# Nanobody variants against a bacterial antibiotic biosynthesis monooxygenase

A proline in a surface loop of this bacterial antibiotic biosynthesis monooxygenase sits where the nanobody's framework, CDR2 and CDR3 meet. Beside that loop, helices offer a mix of greasy, polar and charged side chains. All structures here, and all shifts in binding, come from computation rather than experiment.

Target sequence: MLKRIWRGWTTPANADAYEELLRSTIFPGIKDRAIPGFVAIELLRRPLDTEVEFVTMMTFTDDNAVINFAGPSKEAVVPPAARKLLSRYETHAAQYELRIG

Starting nanobody: QVQLQESGGGLVQAGGSLRLSCTTSGFTFSTYIYSWFRQAPGEEREFVGAIGGSIGITDYADSVEGRFTISRDNAKNTFYLQMNSLKTEDTAVYYCARMLRGFGREDPGKMYDVWGQGTQVTVSS

Numbering is sequential along each chain and follows no antibody scheme. The proline is target Pro80, surrounded by binder Phe47, Ala50, Asp59 and Met99. Binder Asp59 also forms a salt bridge with target Arg83. Each variant is made from the working design, the best so far, and compared with it.

## CDR3 between helix and loop

G102D puts a carboxylate on a CDR3 glycine that lightly touches target Gly29, Ile30, Arg33 and Phe69. Predicted binding is reduced, and the variant has no reliably modelled pose. Although target Arg33 offers an opposite charge, the space is probably too tight for aspartate.

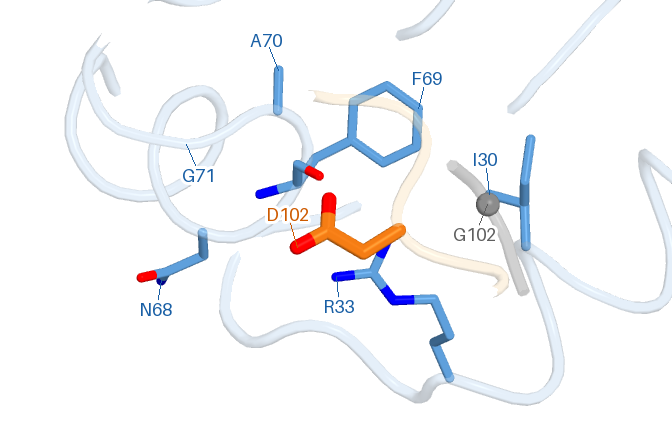
G102D laid onto the earlier pose, with the old residue gray, the new one orange, and target residues including Ile30, Arg33 and Phe69 blue. The close-ups each come from a single predicted structure, whose polar contacts are dashed; a bond that most other predictions lack is treated as absent in the text.

G102P replaces the same glycine, close to target Ile30 and Phe69, with a rigid, uncharged ring. The variant underperforms in silico and cannot be placed with confidence. Charge cannot account for both results, which suggests a need for glycine's small size or backbone freedom.

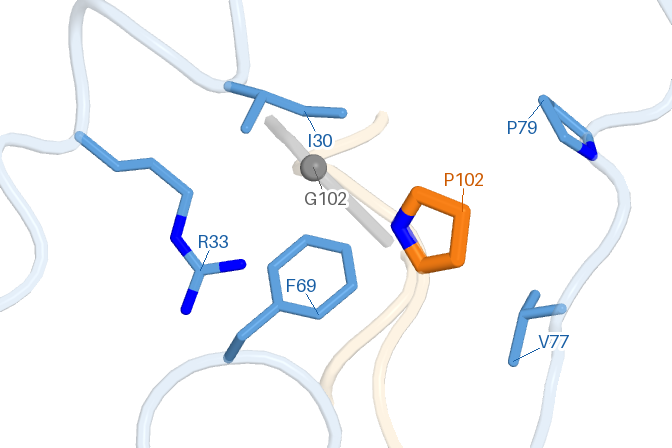
G102P laid onto the earlier pose, near target Ile30, Arg33 and Phe69.

## CDR2 along the helices

S54Y puts an aromatic ring in place of a CDR2 serine that hydrogen-bonds to target Glu20 and shares a backbone hydrogen bond with target Ser24. Predicted binding is sharply reduced. No dependable pose emerges, but tyrosine may be too long for a spot where a short hydroxyl already reaches the helix.

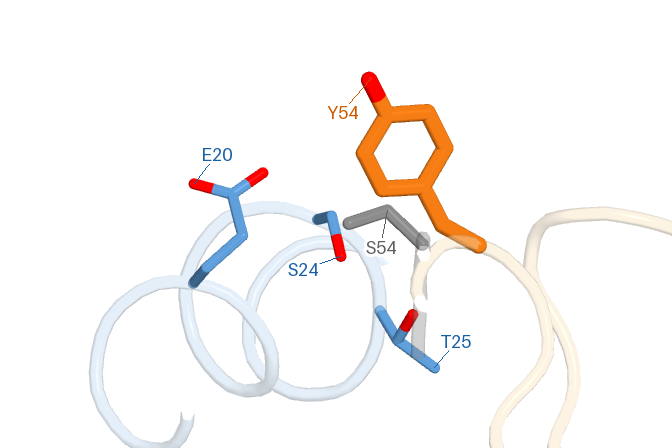
S54Y beside target Glu20, Ser24 and Thr25.

I57L moves the branch point of a CDR2 side chain nestled against target Leu21, Ala81 and Leu85. This variant underperforms in silico, and its placement is uncertain. Since the two residues are alike in size and greasiness, the patch seems to select for shape.

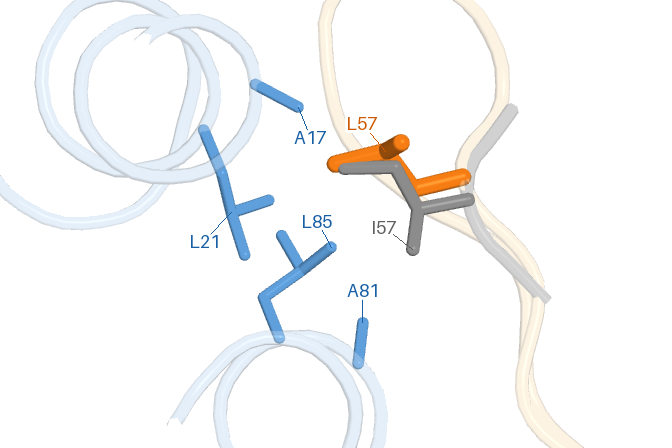
I57L among target Ala17, Leu21, Ala81 and Leu85.

## The CDR3 arginines

R105P removes a positive charge and stiffens CDR3 where it grazes target Phe69, Ala70 and Gly71. Predicted binding is essentially unchanged, so the change is not kept. Proline retains those light contacts and brushes target Val77, while binder Leu100 meets target Arg33 and binder Glu106 hydrogen-bonds to target Ser73. The arginine side chain appears to contribute little.

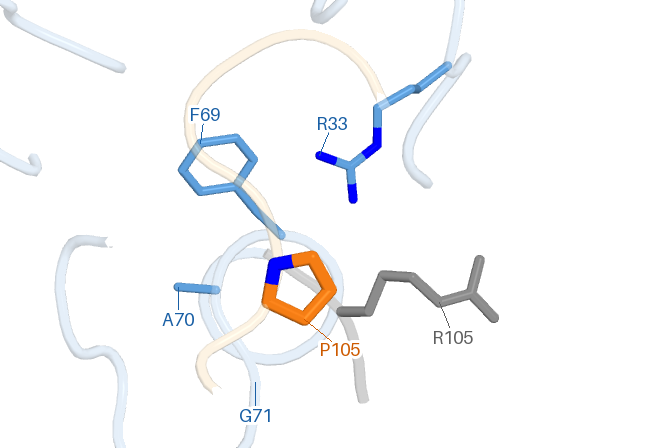
R105P near target Arg33, Phe69, Ala70 and Gly71.

R101Y replaces an arginine that lies against target Gly29 and forms a salt bridge with target Asp32. Predicted binding is greatly improved, and this variant becomes the working design. The salt bridge is gone, but the ring covers target Thr25, Ile26, Gly29 and Ile30, and the residue makes a backbone hydrogen bond with target Arg33.

A glycine leaves a hollow on a helix surface, and filling the one at target Gly29 with a flat ring is plausibly worth more than an exposed ion pair. Neighbouring adjustments may also help: binder Thr31, Leu100 and Phe103 gain contact with target Pro28, Arg33 and Gly71, respectively. Binder Ser54 loses its bond to target Glu20.

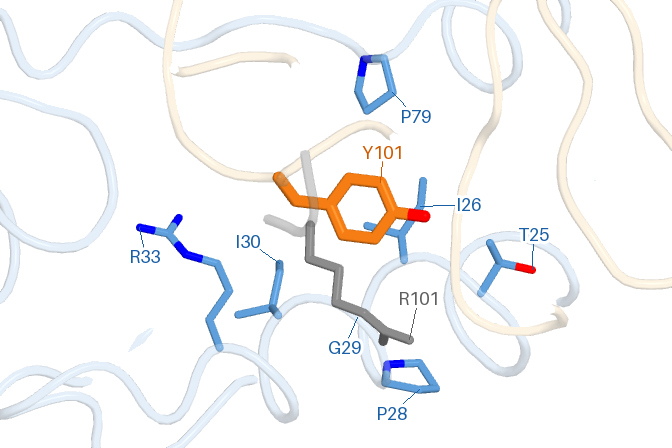
R101Y with target Thr25, Ile26, Gly29, Ile30 and Arg33.

## Around target Pro80

Y112M swaps a CDR3 ring at the fringe of target Pro80 for a flexible chain. The variant underperforms by a wide margin in silico. Methionine makes no lasting target contact, and binder Asp59, Phe103 and Arg105 lose contacts with target Lys84, Ala70 and Glu75, respectively, although binder Thr58 gains a backbone hydrogen bond with target Lys84. Such scattered effects suggest that the tyrosine supports the shape of CDR3.

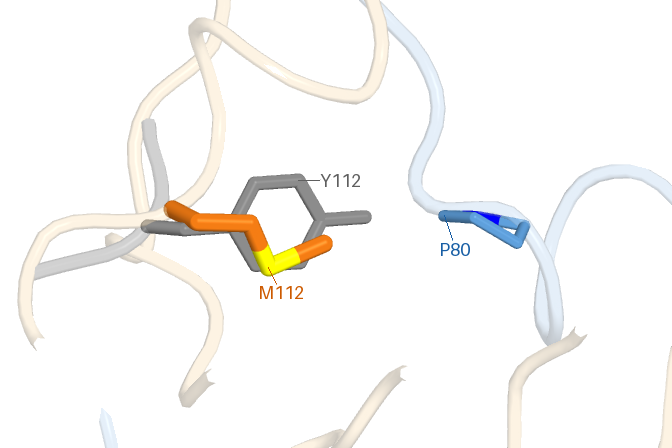
Y112M next to target Pro80.

A50I enlarges a CDR2 residue whose methyl group rests directly on target Pro80. Predicted binding is greatly reduced, with no trustworthy model of the complex. Alanine probably leaves just enough room for the proline, and a branched side chain would take that room away.

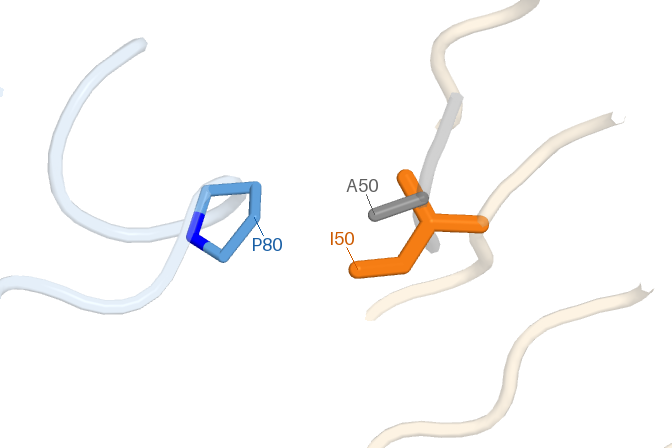
A50I with target Pro80.

Y112R introduces a positive charge where the binder's tyrosine skims target Pro80. In silico it underperforms heavily, and its pose is unresolved. Neither a greasy chain nor a charged one stands in for the ring, which fits a structural role for binder Tyr112.

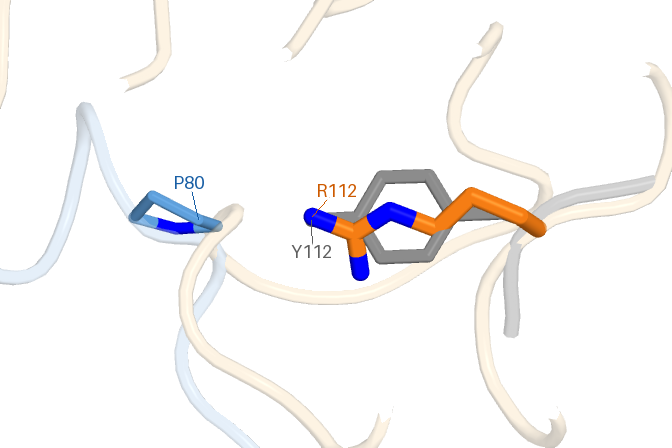
Y112R laid onto the earlier pose, beside target Pro80.

## Along the CDR2 and CDR3 loops

G53L adds a bulky side chain to a CDR2 glycine that makes a backbone hydrogen bond with target Thr25. Predicted binding is strongly reduced, and no convincing pose is found. The binder's backbone runs close to the helix here, so leucine likely pushes the two apart.

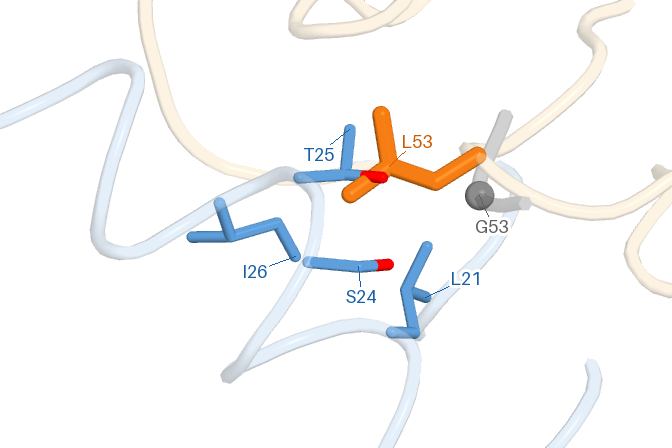
G53L laid onto the earlier pose, near target Leu21, Ser24, Thr25 and Ile26.

G104K places a long, positive side chain on a CDR3 glycine in light contact with target Ala70, Glu75 and Val77. The variant performs on a par with the working design in silico and is not carried forward. Lysine only grazes target Arg33. Binder Phe103 gains contact with target Pro72 and backbone hydrogen bonds with target Arg33 and Phe69, while binder Arg105 loses its bonds to target Glu75. The gains and losses may cancel.

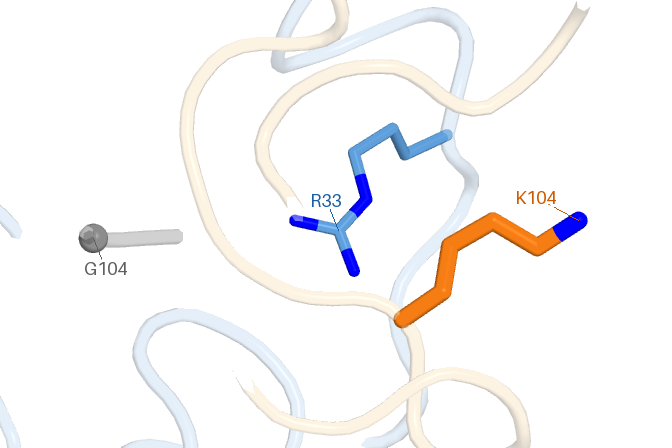
G104K near target Arg33, with the old binder laid onto the new pose.

M111Y puts a ring in place of a CDR3 methionine that just reaches target Val77. Here predicted binding is much reduced. Tyrosine touches the same valine just as lightly, and binder Arg105 loses its backbone hydrogen bond with target Glu75. G104K loses that bond without penalty, so the contacts do not explain this result.

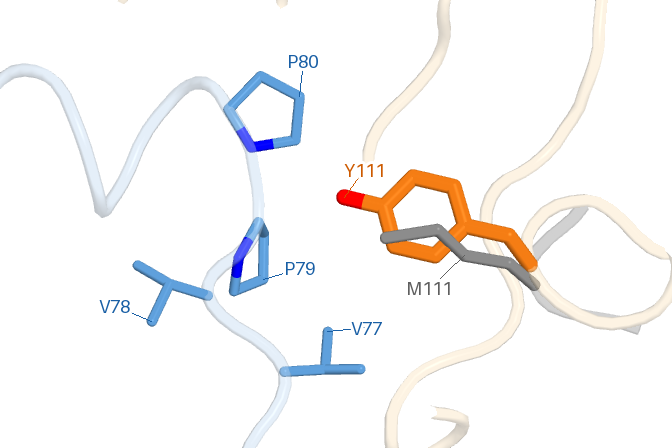
M111Y alongside target Val77, Val78, Pro79 and Pro80.

G104I gives the binder glycine near target Ala70, Glu75 and Val77 a branched, greasy side chain. Predicted binding is about unchanged, and glycine stays. Isoleucine finds no steady partner, while binder Phe103 again moves from resting on target Arg33 to engaging target Phe69 and Pro72. Both substitutes probably point mostly away from the target, which would explain the tolerance.

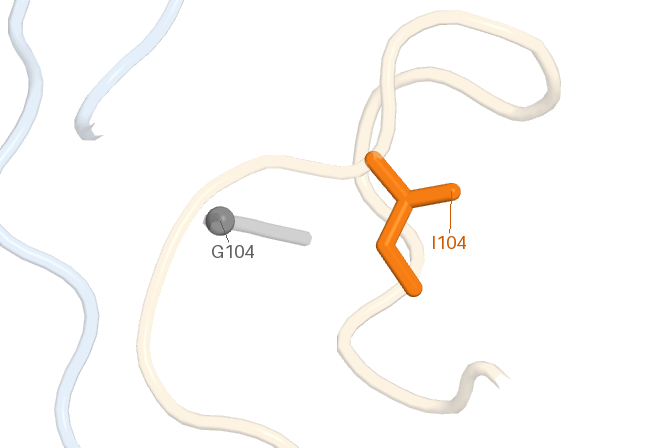
G104I with the old binder laid onto the new pose and no target residue close enough to draw.

G53S adds a small polar side chain where the CDR2 backbone bonds to target Thr25. It roughly matches the working design in silico and is not adopted. The hydrogen bond gives way to a faint contact with the same threonine. That bond thus seems dispensable, and bulk is the likelier problem with leucine.

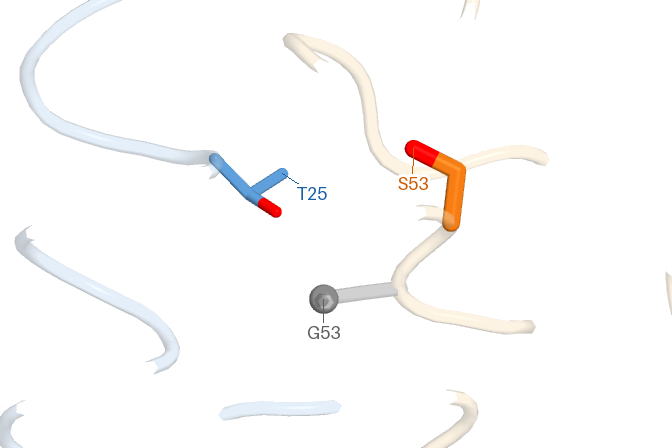
G53S beside target Thr25, with the old binder laid onto the new pose.

G102E brings a longer acid to the CDR3 glycine, which now lies at the edge of target Arg33, Phe69, Ala70 and Glu75. Predicted binding is severely reduced, and the complex cannot be modelled reliably. Repulsion from target Glu75 may contribute, but crowding or backbone strain better fits aspartate, proline and glutamate together.

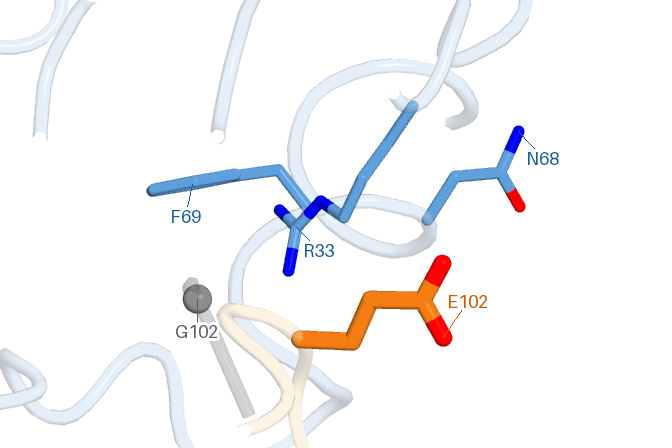
G102E near target Arg33, Asn68 and Phe69.

## CDR1 and CDR3 across the site

Y32L removes a CDR1 ring that makes only glancing contact with target Thr25 and Asp32. The variant underperforms markedly in silico and has no well-defined pose. Those slight contacts do not account for so large an effect; the ring may instead brace the binder's own loops.

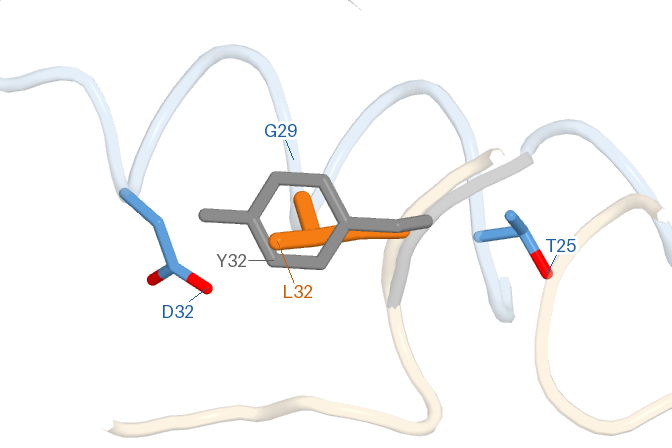
Y32L with target Thr25, Gly29 and Asp32.

R105K keeps the charge of a CDR3 residue that now holds target Glu75 through a salt bridge and a backbone hydrogen bond. Predicted binding is effectively unchanged, and arginine is retained. Lysine keeps only the backbone bond, while binder Ser54 gains hydrogen bonds to target Ser24 and Thr25. With proline also tolerated earlier, side-chain identity seems to matter little here.

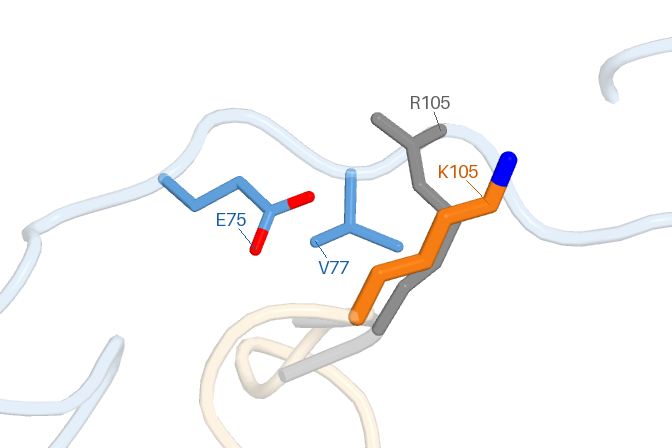
R105K beside target Glu75 and Val77.

T31H replaces a CDR1 threonine that leans on target Pro28 and hydrogen-bonds to target Asp32. This variant far outperforms the working design in silico and takes its place. Histidine keeps both interactions and also lies against the aspartate, so its polar ring probably covers more of the helix without sacrificing the bond. Binder Ser54 also gains a hydrogen bond to target Ser24 and a backbone bond with target Thr25, though similar gains bring no net benefit in R105K.

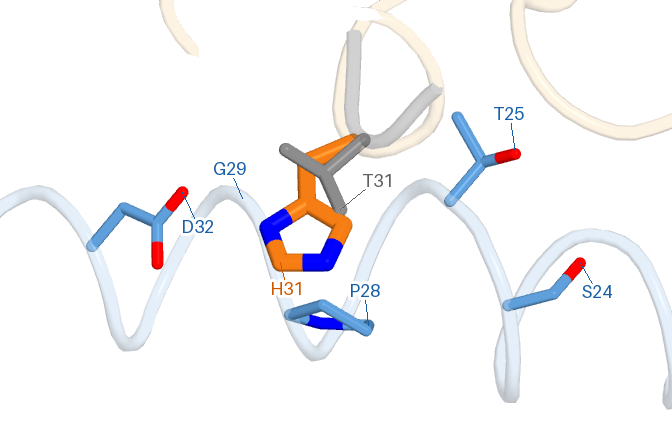
T31H with target Thr25, Pro28, Gly29 and Asp32.

Y101F removes the hydroxyl from the CDR3 ring lying over target Thr25, Ile26, Gly29 and Ile30. Predicted binding is improved, and the change is kept. Phenylalanine preserves those contacts and the backbone hydrogen bond with target Arg33, and it also reaches target Pro79. This largely nonpolar recess likely prefers a ring with no hydroxyl to strip of water.

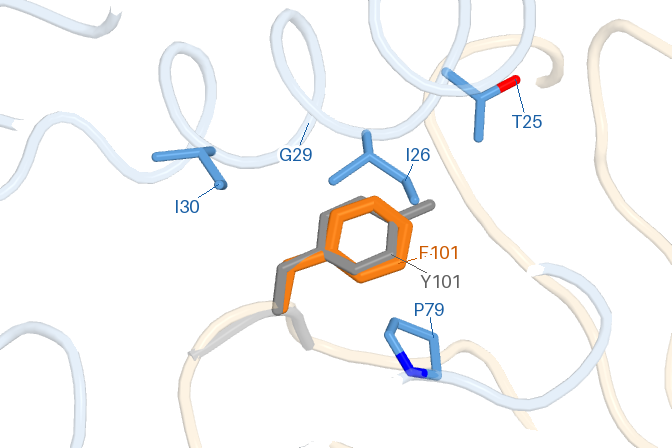
Y101F among target Thr25, Ile26, Gly29, Ile30 and Pro79.

## The whole interface

The best design overall carries T31H and R101F, the latter reached by way of tyrosine. Its predicted binding is greatly improved over the start, and its interface is modelled with confidence.

Final nanobody: QVQLQESGGGLVQAGGSLRLSCTTSGFTFSHYIYSWFRQAPGEEREFVGAIGGSIGITDYADSVEGRFTISRDNAKNTFYLQMNSLKTEDTAVYYCARMLFGFGREDPGKMYDVWGQGTQVTVSS

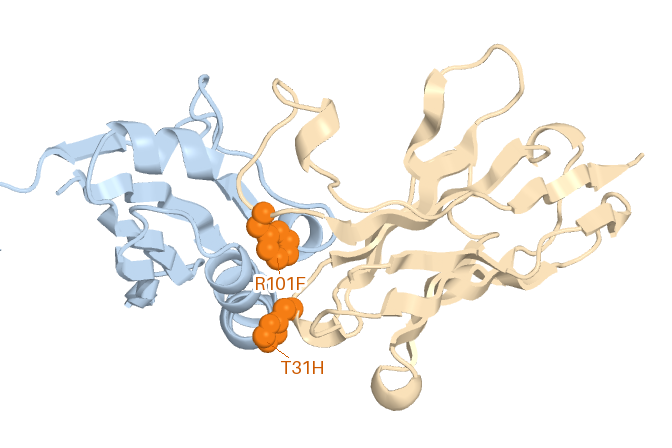
The final complex, with the target pale blue, the binder pale orange, and the changed side chains His31 and Phe101 as orange spheres.

The predictions favor a binder that covers the target helix from Thr25 to Arg33 while cupping target Pro80. On the helix, binder position 101 does best with a nonpolar aromatic ring over target Gly29, even at the cost of a salt bridge. Position 31 benefits from a polar ring that can both rest on target Pro28 and hydrogen-bond to target Asp32. Around target Pro80, the models favor a small Ala50, accompanied by binder Phe47, Asp59 and Met99, which are not varied here. CDR2 also does best with a short polar side chain at 54 and isoleucine at 57, against target Ala81 and Leu85.

The same predictions argue against replacing binder Gly102 or adding bulk at binder positions 50, 53 and 54. They also favor keeping binder Tyr32, Met111 and Tyr112, where light contact with the target does not mean freedom to substitute. Binder positions 104 and 105 accept quite different side chains, and 53 accepts serine, but none of those changes improves predicted binding.